The starting design was a nanobody (VHH) directed at a Dabb family protein from Neisseriales. All structures and binding outcomes described here were computed, not measured.

Target sequence: MPNKPLRHLVLFAFKPQAPVAELVAALYALPAAIEEVLSLEGGEDVSPENLAQGYTHAFLLTFADPAARDRYLVHPAHVQFVQMVQEWAAQVLVFDYFAE

Starting nanobody: EVQLVESGGGLVQAGGSLRLSCAASGFEFGLRLGYWYRQAPGKEREWVAAITKSDYTGYADSVKGRFTISRDNSKNTVYLQMNSLKPEDTAVYYCNVQASPIGVNGTYYWGQGTQVTVSS

Structure prediction before any mutation:
Amino acid sequence: MPNKPLRHLVLFAFKPQAPVAELVAALYALPAAIEEVLSLEGGEDVSPENLAQGYTHAFLLTFADPAARDRYLVHPAHVQFVQMVQEWAAQVLVFDYFAE
Amino acid sequence: EVQLVESGGGLVQAGGSLRLSCAASGFEFGLRLGYWYRQAPGKEREWVAAITKSDYTGYADSVKGRFTISRDNSKNTVYLQMNSLKPEDTAVYYCNVQASPIGVNGTYYWGQGTQVTVSS
């Protein structure tokens, strides 16, 4: 039976002097370490409306289902990434939804 | 403002047990992700356990089968039950959470830590 994939959207704003390129590279290394990550894409805000509310980067991960997302969240590689990024994250937004 | 108050640390003999608590306040919704870390003198801070909003858990290999992370959403509290304690578990234990305070964008917060000392 087909299940709708789960999308995990994460937005970051970073503190001054953050090593953003290093943090982004660490995030993009996660799919190779964590098989639950079906895809990962992201980028820097280019919106013209001044409605990004301070967020500068968005990343969208895809999981097969909520259980896979939860296994990712507690996976040692993801925990290591969170340890790295939390020193530098001024703001973080997480929005999870099922793909239609 | 967000406050994280750890408690339950202390001195215990090897083989003993302690239960740590981390009570969180100052945000609109329950904890999204809860973590326990520890740091022994002269060592880097290391991850111990994690719990998700849906109560899925993960553990570092060094504590699997001995430690249990849990939470009580009604009290915005995360717990760490530590059994079969060893001298190498001696460290300051820190609560770390991802939370969104009312009217403020979300971020990560640390508690001040609670000392656990395991004597041989």
């Amino acid at each position: 039976m087909p299940n709708k994939p789960l999308r995990h959207l994460v937005l970051f704003a970073f503190k001054p002097q953050a090593p953003v390129a290093e943090l982004v590279a660490a995030l993009y290394a996660l799919p190779a370490a964590i098989e639950e990550v079906l895809s990962l894409e992201g980028g820097e805000d280019v919106s013209p409306e001044n409605l990004a509310q301070g967020y500068t980067h968005a990343f969208l991960l895809t999981f097969a289902d909520p259980a896979a997302r939860d296994r990712y969240l507690v996976h040692p590689a993801h925990v290591q990434f969170v340890q790295m990024v939390q020193e530098w994250a001024a703001q973080v937004l997480v929005f999870d939804y099922f793909a239609e | 403002e967000v406050q994280l108050v750890e408690s339950g640390g202390g001195l215990v003999q090897a083989g003993g047990s302690l239960r740590l608590s981390c009570a969180a306040s100052g945000f609109e919704f329950g904890l999204r992700l809860g973590y326990w870390y520890r740091q022994a003198p002269g060592k880097e801070r290391e991850w111990v356990a994690a719990i998700t909003k849906s109560d899925y858990t993960g553990y570092a290999d060094s504590v699997k089968g001995r430690f249990t992370i849990s939470r009580d959403n009604s009290k915005n509290t995360v717990y760490l039950q530590m059994n079969s304690l060893k001298p190498e578990d001696t460290a300051v234990y820190y609560c770390n959470v991802q939370a969104s305070p009312i009217g403020v964008n979300g971020t990560y917060y640390w508690g001040q830590g609670t000392q656990v000392t395991v004597s041989s």

Residues are numbered sequentially along each chain, without an antibody numbering scheme.

The nanobody lay across a helical surface and an adjoining strand. In CDR2, Ala50, Thr52, Ser54 and Tyr56 met the target's helix around Asp70 and Val74. In CDR1, Leu33 rested on target Leu73, and Tyr35 on target Val79 and Val82, with framework residues Tyr37 and Trp47 nearby. The binder's Asn96, Tyr108 and Trp110 gathered around target Gln86, while Gly106 in CDR3 paired its backbone with that of target Val92.

Each round made substitutions in the best design so far, the incumbent, and was judged against it.

The first round, Q98M with N105F, is worth a look because it did not move predicted binding. In CDR3, Met98 lay against target Val92 as the glutamine had. Phe105 kept contact with target Tyr55 and Gln91 but could not make asparagine's hydrogen bond to Gln91. Added nonpolar surface may have offset that loss. The starting design remained the incumbent.

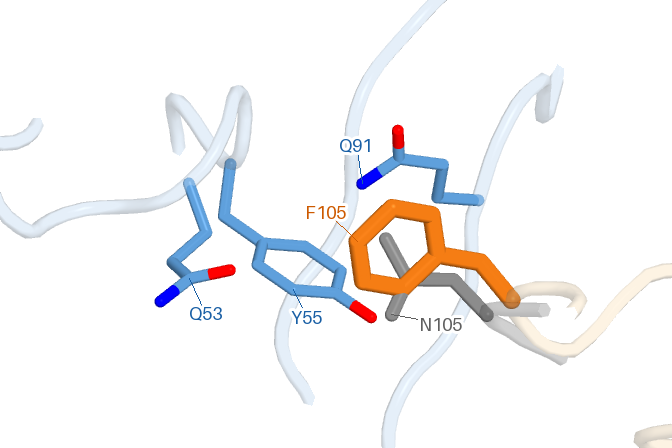
N105F near target Gln53, Tyr55 and Gln91, with the old side chain in gray, the new one in orange and target residues in blue. Only one of the repeated predictions is pictured each time, with dashes for its possible hydrogen bonds; the text counts only contacts that most of the models share.

Following T57G and Y108W, the modelled complex was more stable. Position 57 in CDR2 only grazed target Val74, before and after. In CDR3, Trp108 kept tyrosine's contacts with target Val82, Gln86 and Val92 and reached Val85 in place of Ala89, although later models showed Ala89 again. The binder's Asn105 also gained a hydrogen bond to target Tyr55. The larger ring plausibly covered this mostly nonpolar patch better, but neither substitution was tested alone. Both were carried forward.

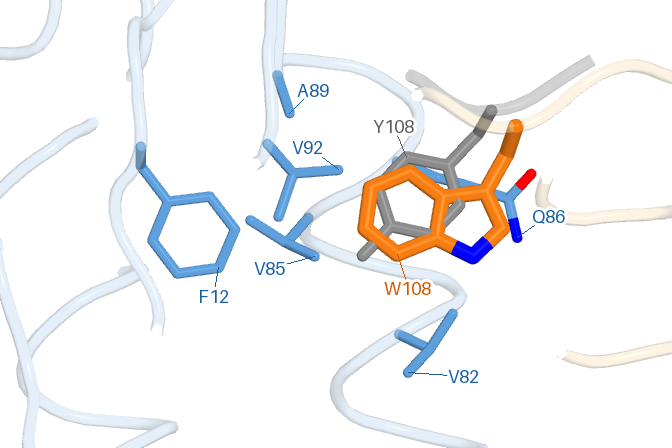
Y108W among target Phe12, Val82, Val85, Gln86, Ala89 and Val92.

The outcome of L33M with Q98L was a gain in predicted binding. Met33 rested on target Leu73, just as leucine had. Gln98, which in the incumbent only brushed target Val92 and Val94, became a leucine that brushed Val92 alone. Flexible methionine and a less polar residue beside valine are both chemically reasonable, but the contacts did not explain the gain. This design became the incumbent.

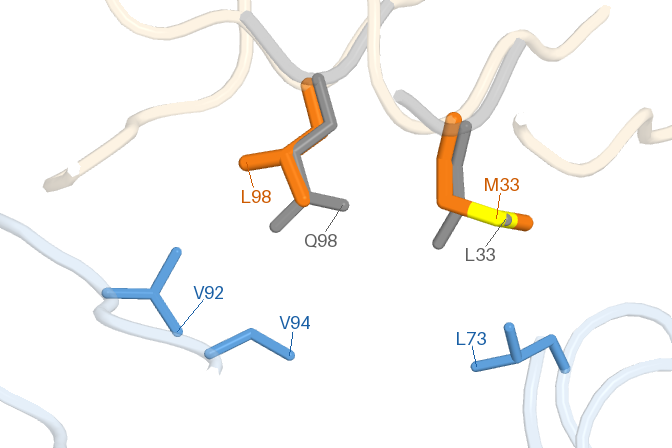
L33M and Q98L with target Leu73, Val92 and Val94.

Given Y35R and G106F, the model expected greatly diminished binding. It found no reliable placement for the nanobody, so there were no new contacts to read. Arginine brought a charge to where Tyr35 had covered target Val79 and Val82, and phenylalanine added bulk where Gly106 had paired with the target's strand. Either could have been disruptive, and both were discarded.

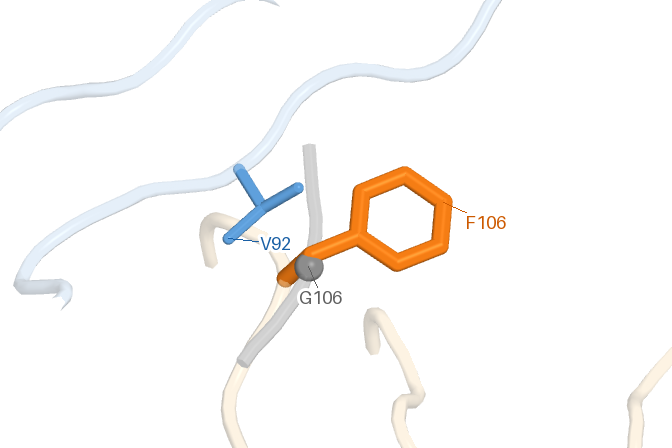
G106F beside target Val92.

Carrying Y35K and T52A, the binder was predicted to be severely impaired relative to the incumbent. Again, its position on the target was uncertain. Lysine, like arginine, seemed a poor match for the target's two valines, while alanine shortened a side chain that had touched target Asp70 and Leu73. The incumbent stayed.

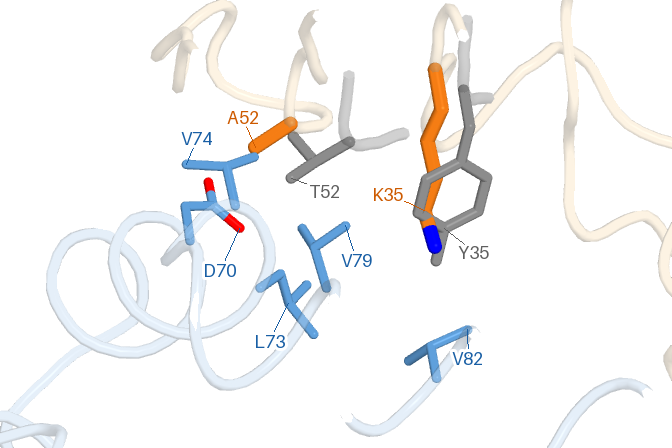
T52A and Y35K with target Asp70, Leu73, Val74, Val79 and Val82.

The pairing of T52A with Y56E merits a look because it impaired predicted binding. Ala52 kept target Asp70 but no longer reached Leu73. Glu56 kept target Asp70 and Arg71 but lost tyrosine's contact with Val74. CDR2 thus gave up nonpolar packing at both positions and placed an acid near another acid, which probably accounted for the decline. Neither was kept.

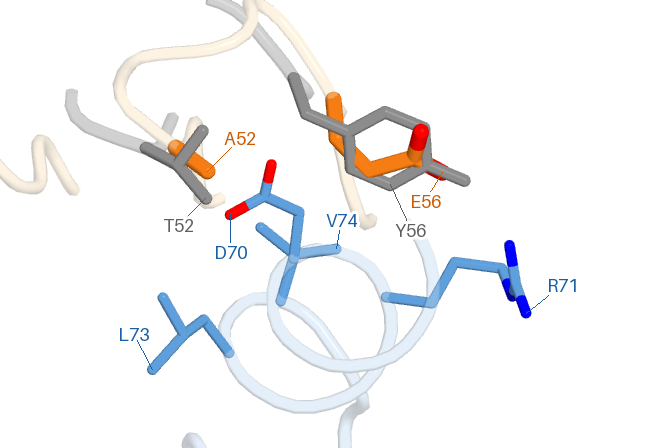
Y56E and T52A with target Asp70, Arg71, Leu73 and Val74.

Following S54H and Y56L, the complex was computed to be less stable. His54 preserved serine's hydrogen bond to target Asp70 and added packing there, while Leu56 touched the same residues as tyrosine. Elsewhere, binder Arg45 regained a backbone hydrogen bond to target Gln83, but Thr52 lost target Leu73 and Trp110 lost its hydrogen bond to target Gln86. The nanobody may have shifted slightly, and the pair was dropped.

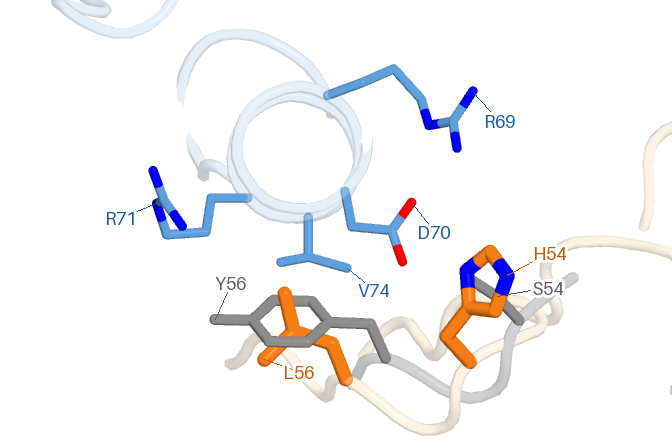
Y56L and S54H with target Arg69, Asp70, Arg71 and Val74.

The outcome of G58I with W108H was a large loss of predicted binding. No dependable pose emerged. Gly58 in CDR2 had only skimmed target Val74, and there may have been little room for a branched side chain. Histidine was also a smaller, more polar cover than tryptophan for target Val82 and Val92. The incumbent was retained.

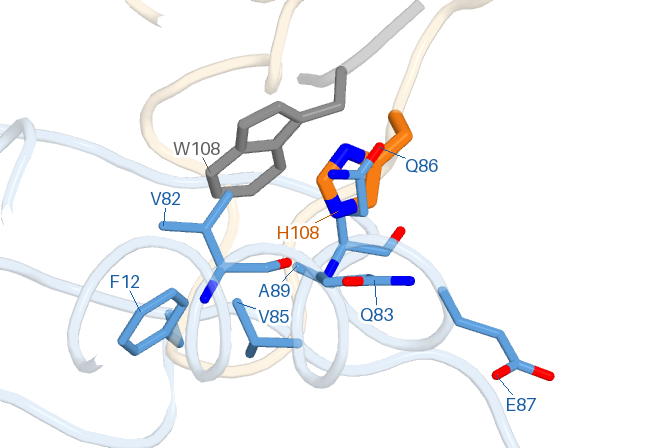
W108H, with the variant laid onto the earlier design's pose, near target Phe12, Val82, Val85, Gln86 and Ala89.

Given S54R and L98Y, the model expected diminished binding. Arg54 turned serine's hydrogen bond into a salt bridge with target Asp70, but came close to the like charge of target Arg69. Tyr98 went beyond leucine's light touch to bond with the backbone of target Val92. Meanwhile, binder Gly106 and Trp108 lost their contacts with that valine, and Trp110 lost its bond to target Gln86. The new interactions apparently did not repay the old ones, and the variant was set aside.

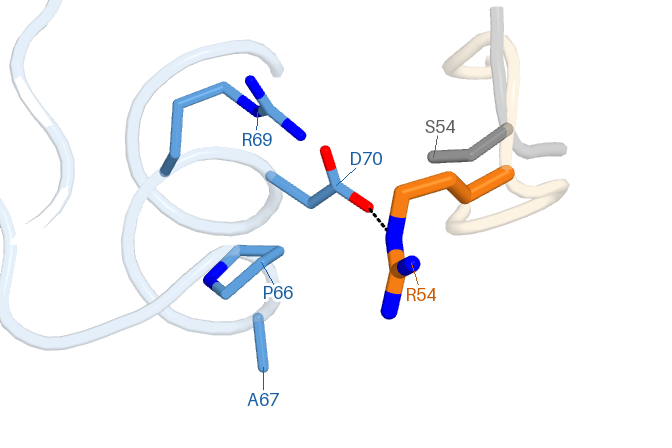
S54R with target Pro66, Ala67, Arg69 and Asp70.

Carrying T52A and N105I, the binder fell far below the incumbent in predicted binding. Ala52 again lost target Leu73, and Ile105 touched target Gln91 without asparagine's hydrogen bond. Phenylalanine had given up that bond with no net cost in the first round, so its loss seemed an incomplete explanation. Weaker packing at position 52 or isoleucine's branched shape may have contributed. Neither was adopted.

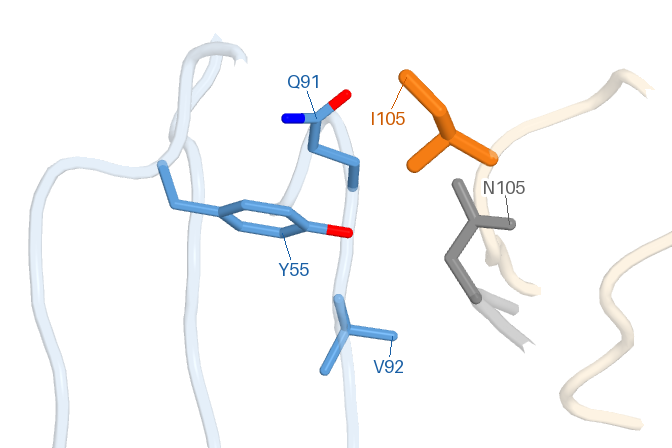
N105I with target Tyr55, Gln91 and Val92, the old binder laid onto the new pose.

N96A with G106N deserves attention because it sharply impaired predicted binding. Ala96 lost the hydrogen bond to target Gln86 and made no lasting contact. Asn106 traded the pairing with target Val92 for a backbone hydrogen bond to Gln86. Binder Tyr37 gained a bond to target Gln83, but Tyr35, Trp108 and Trp110 each lost an interaction, suggesting that the interface had rearranged. The incumbent stood.

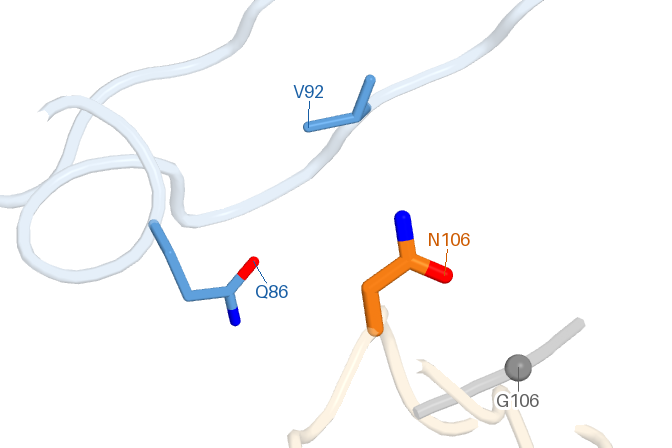
G106N with target Gln86 and Val92, the old binder laid onto the new pose.

Following Y35P and S54R, the modelled complex was much less stable. Pro35 no longer held target Val79 and Val82, and proline may also have distorted the binder's backbone. Arg54 again bridged to target Asp70 near the repelling Arg69, this time also touching Pro66. Binder Ala50 lost target Val74, and Trp110 came away from target Gln86. Both substitutions were rejected.

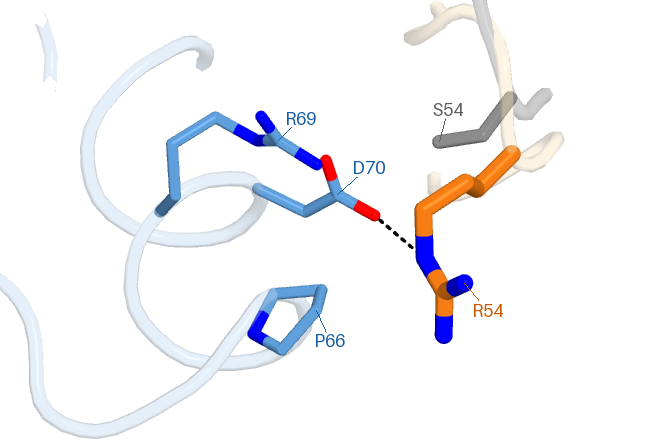
S54R with target Pro66, Arg69 and Asp70.

The outcome of Y56S with L98A was a steep drop in predicted binding. Ser56 only grazed target Asp70 and Val74 and lost Arg71, while Ala98 gave up leucine's slight contact with target Val92. Binder Tyr35 lost target Val82, and the hydrogen bonds from Asn96 and Gly106 disappeared. Shrinking both side chains seemed to loosen the wider interface, so neither was kept.

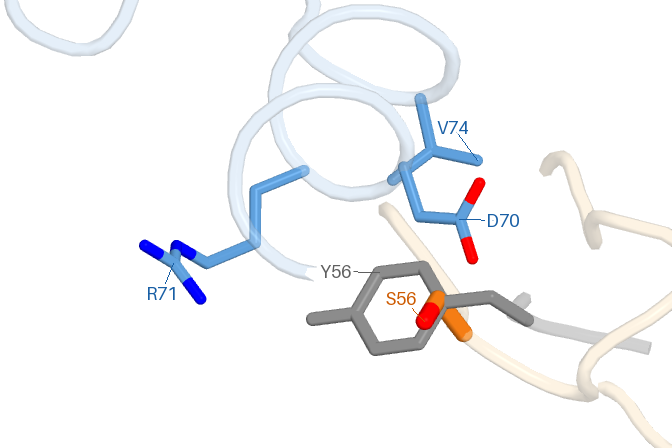
Y56S with target Asp70, Arg71 and Val74.

Given Y56R and G57A, the model expected essentially unaltered binding. Arg56 preserved tyrosine's packing on target Asp70, Arg71 and Val74, despite sharing Arg71's charge. Ala57 skimmed Val74 as glycine had. Arginine's long chain may have stood in for the ring, suggesting that reach mattered more here than aromaticity. The incumbent kept its place.

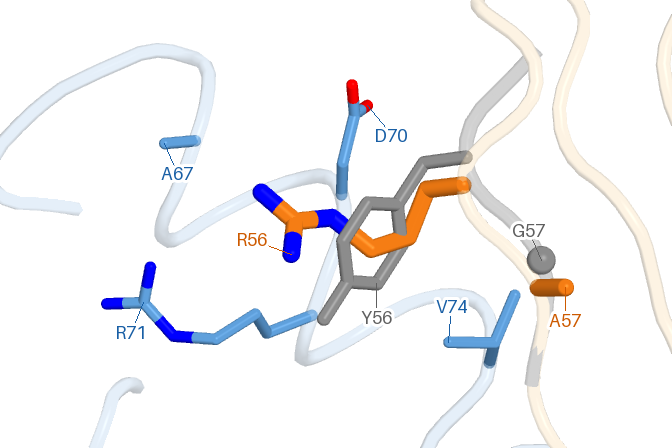
Y56R and G57A with target Ala67, Asp70, Arg71 and Val74.

Carrying G58S and G106L, the binder was predicted to be far weaker than the incumbent. The model could not place it with confidence. Both glycines had lain next to the target, one by Val74 and the other paired with Val92, and side chains could have crowded those approaches or restricted the backbone. Both glycines were retained.

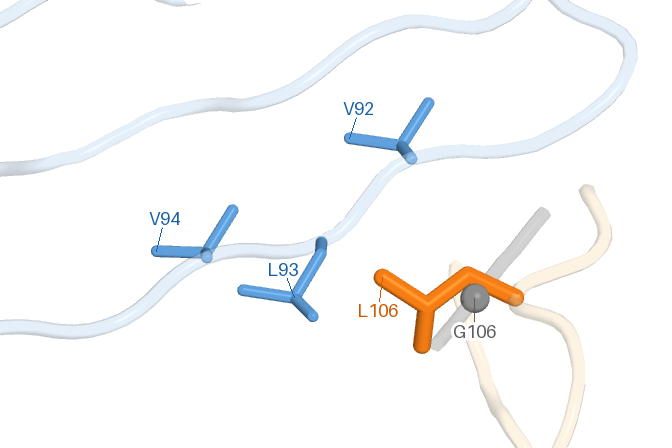
G106L with target Val92, Leu93 and Val94.

G106D with W108F is worth examining because it greatly impaired predicted binding. Asp106 kept the backbone pairing with target Val92, so that bond alone was not sufficient. Phe108 touched target Val82, Val85 and Gln86 but lacked tryptophan's contacts with Ala89 and Val92, and binder Tyr35 lost Val82. A smaller ring and a charge beside a nonpolar patch were both plausible causes. The pair was discarded.

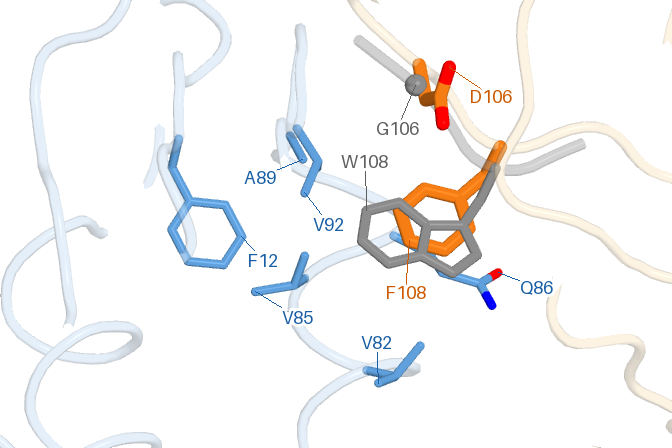
W108F and G106D with target Phe12, Val82, Val85, Gln86, Ala89 and Val92.

Following G58D and N96F, the complex was computed to be far less stable. Asp58 pressed a charged group against target Val74, which glycine had scarcely touched. Phe96 replaced the hydrogen bond to target Gln86 with packing on Val82 and Gln86, while binder Tyr35 lost Val82, perhaps displaced by the new ring. The incumbent was unchanged.

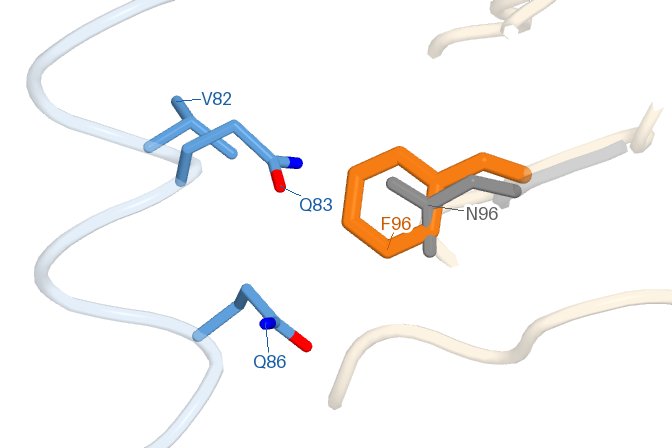
N96F with target Val82, Gln83 and Gln86.

The outcome of G58L with N96L was a heavy loss of predicted binding. No trustworthy pose was found. Leucine added bulk at position 58 beside target Val74, and at position 96 it could not supply asparagine's hydrogen bond to target Gln86. Neither was carried forward.

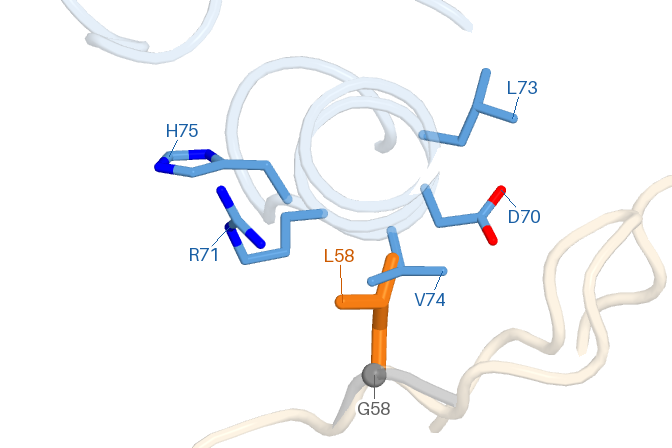
G58L, with the variant laid onto the earlier design's pose, near target Asp70, Arg71, Leu73, Val74 and His75.

The best design overall came from the third round and carried L33M, T57G, Q98L and Y108W. It was predicted to bind better than the starting design, with a confidently modelled interface.

Final nanobody: EVQLVESGGGLVQAGGSLRLSCAASGFEFGLRMGYWYRQAPGKEREWVAAITKSDYGGYADSVKGRFTISRDNSKNTVYLQMNSLKPEDTAVYYCNVLASPIGVNGTWYWGQGTQVTVSS

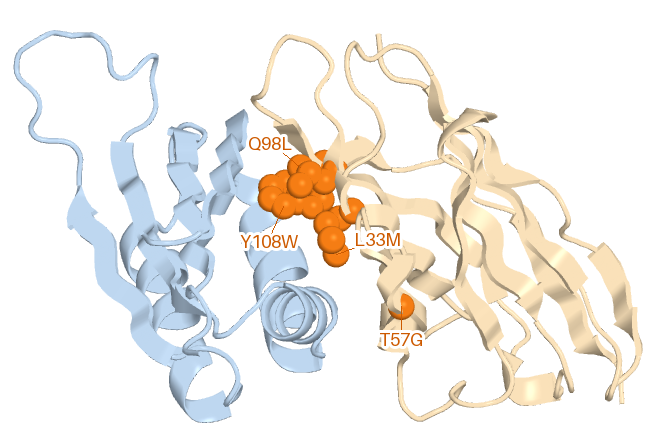
The whole final complex, with the target in pale blue, the binder in pale orange and side chains that differ from the start as orange spheres.

For this target, the predictions favored nonpolar cover for the helical surface, held in place by neutral hydrogen bonds. On the binder, that meant Trp108 over target Val82 and Val92, Tyr35 and Trp47 around target Val79, and Met33 and Thr52 against target Leu73. Position 56 suited a large side chain, tyrosine or arginine, spanning target Asp70 to Val74. The favored polar links joined binder Ser54 to target Asp70, binder Asn96 and Trp110 to target Gln86, and the backbone of binder Gly106 to target Val92. Leucine at 98 and glycine at 57 accompanied gains despite little contact, and position 105 accepted asparagine or phenylalanine.

The predictions disfavored every variant that replaced binder Tyr35, Asn96, Gly58 or Gly106, as well as those with alanine at 52, bulkier residues at 54, or histidine or phenylalanine at 108. Since substitutions always came in pairs, these preferences are inferences, firmest where a position fared poorly with several different partners.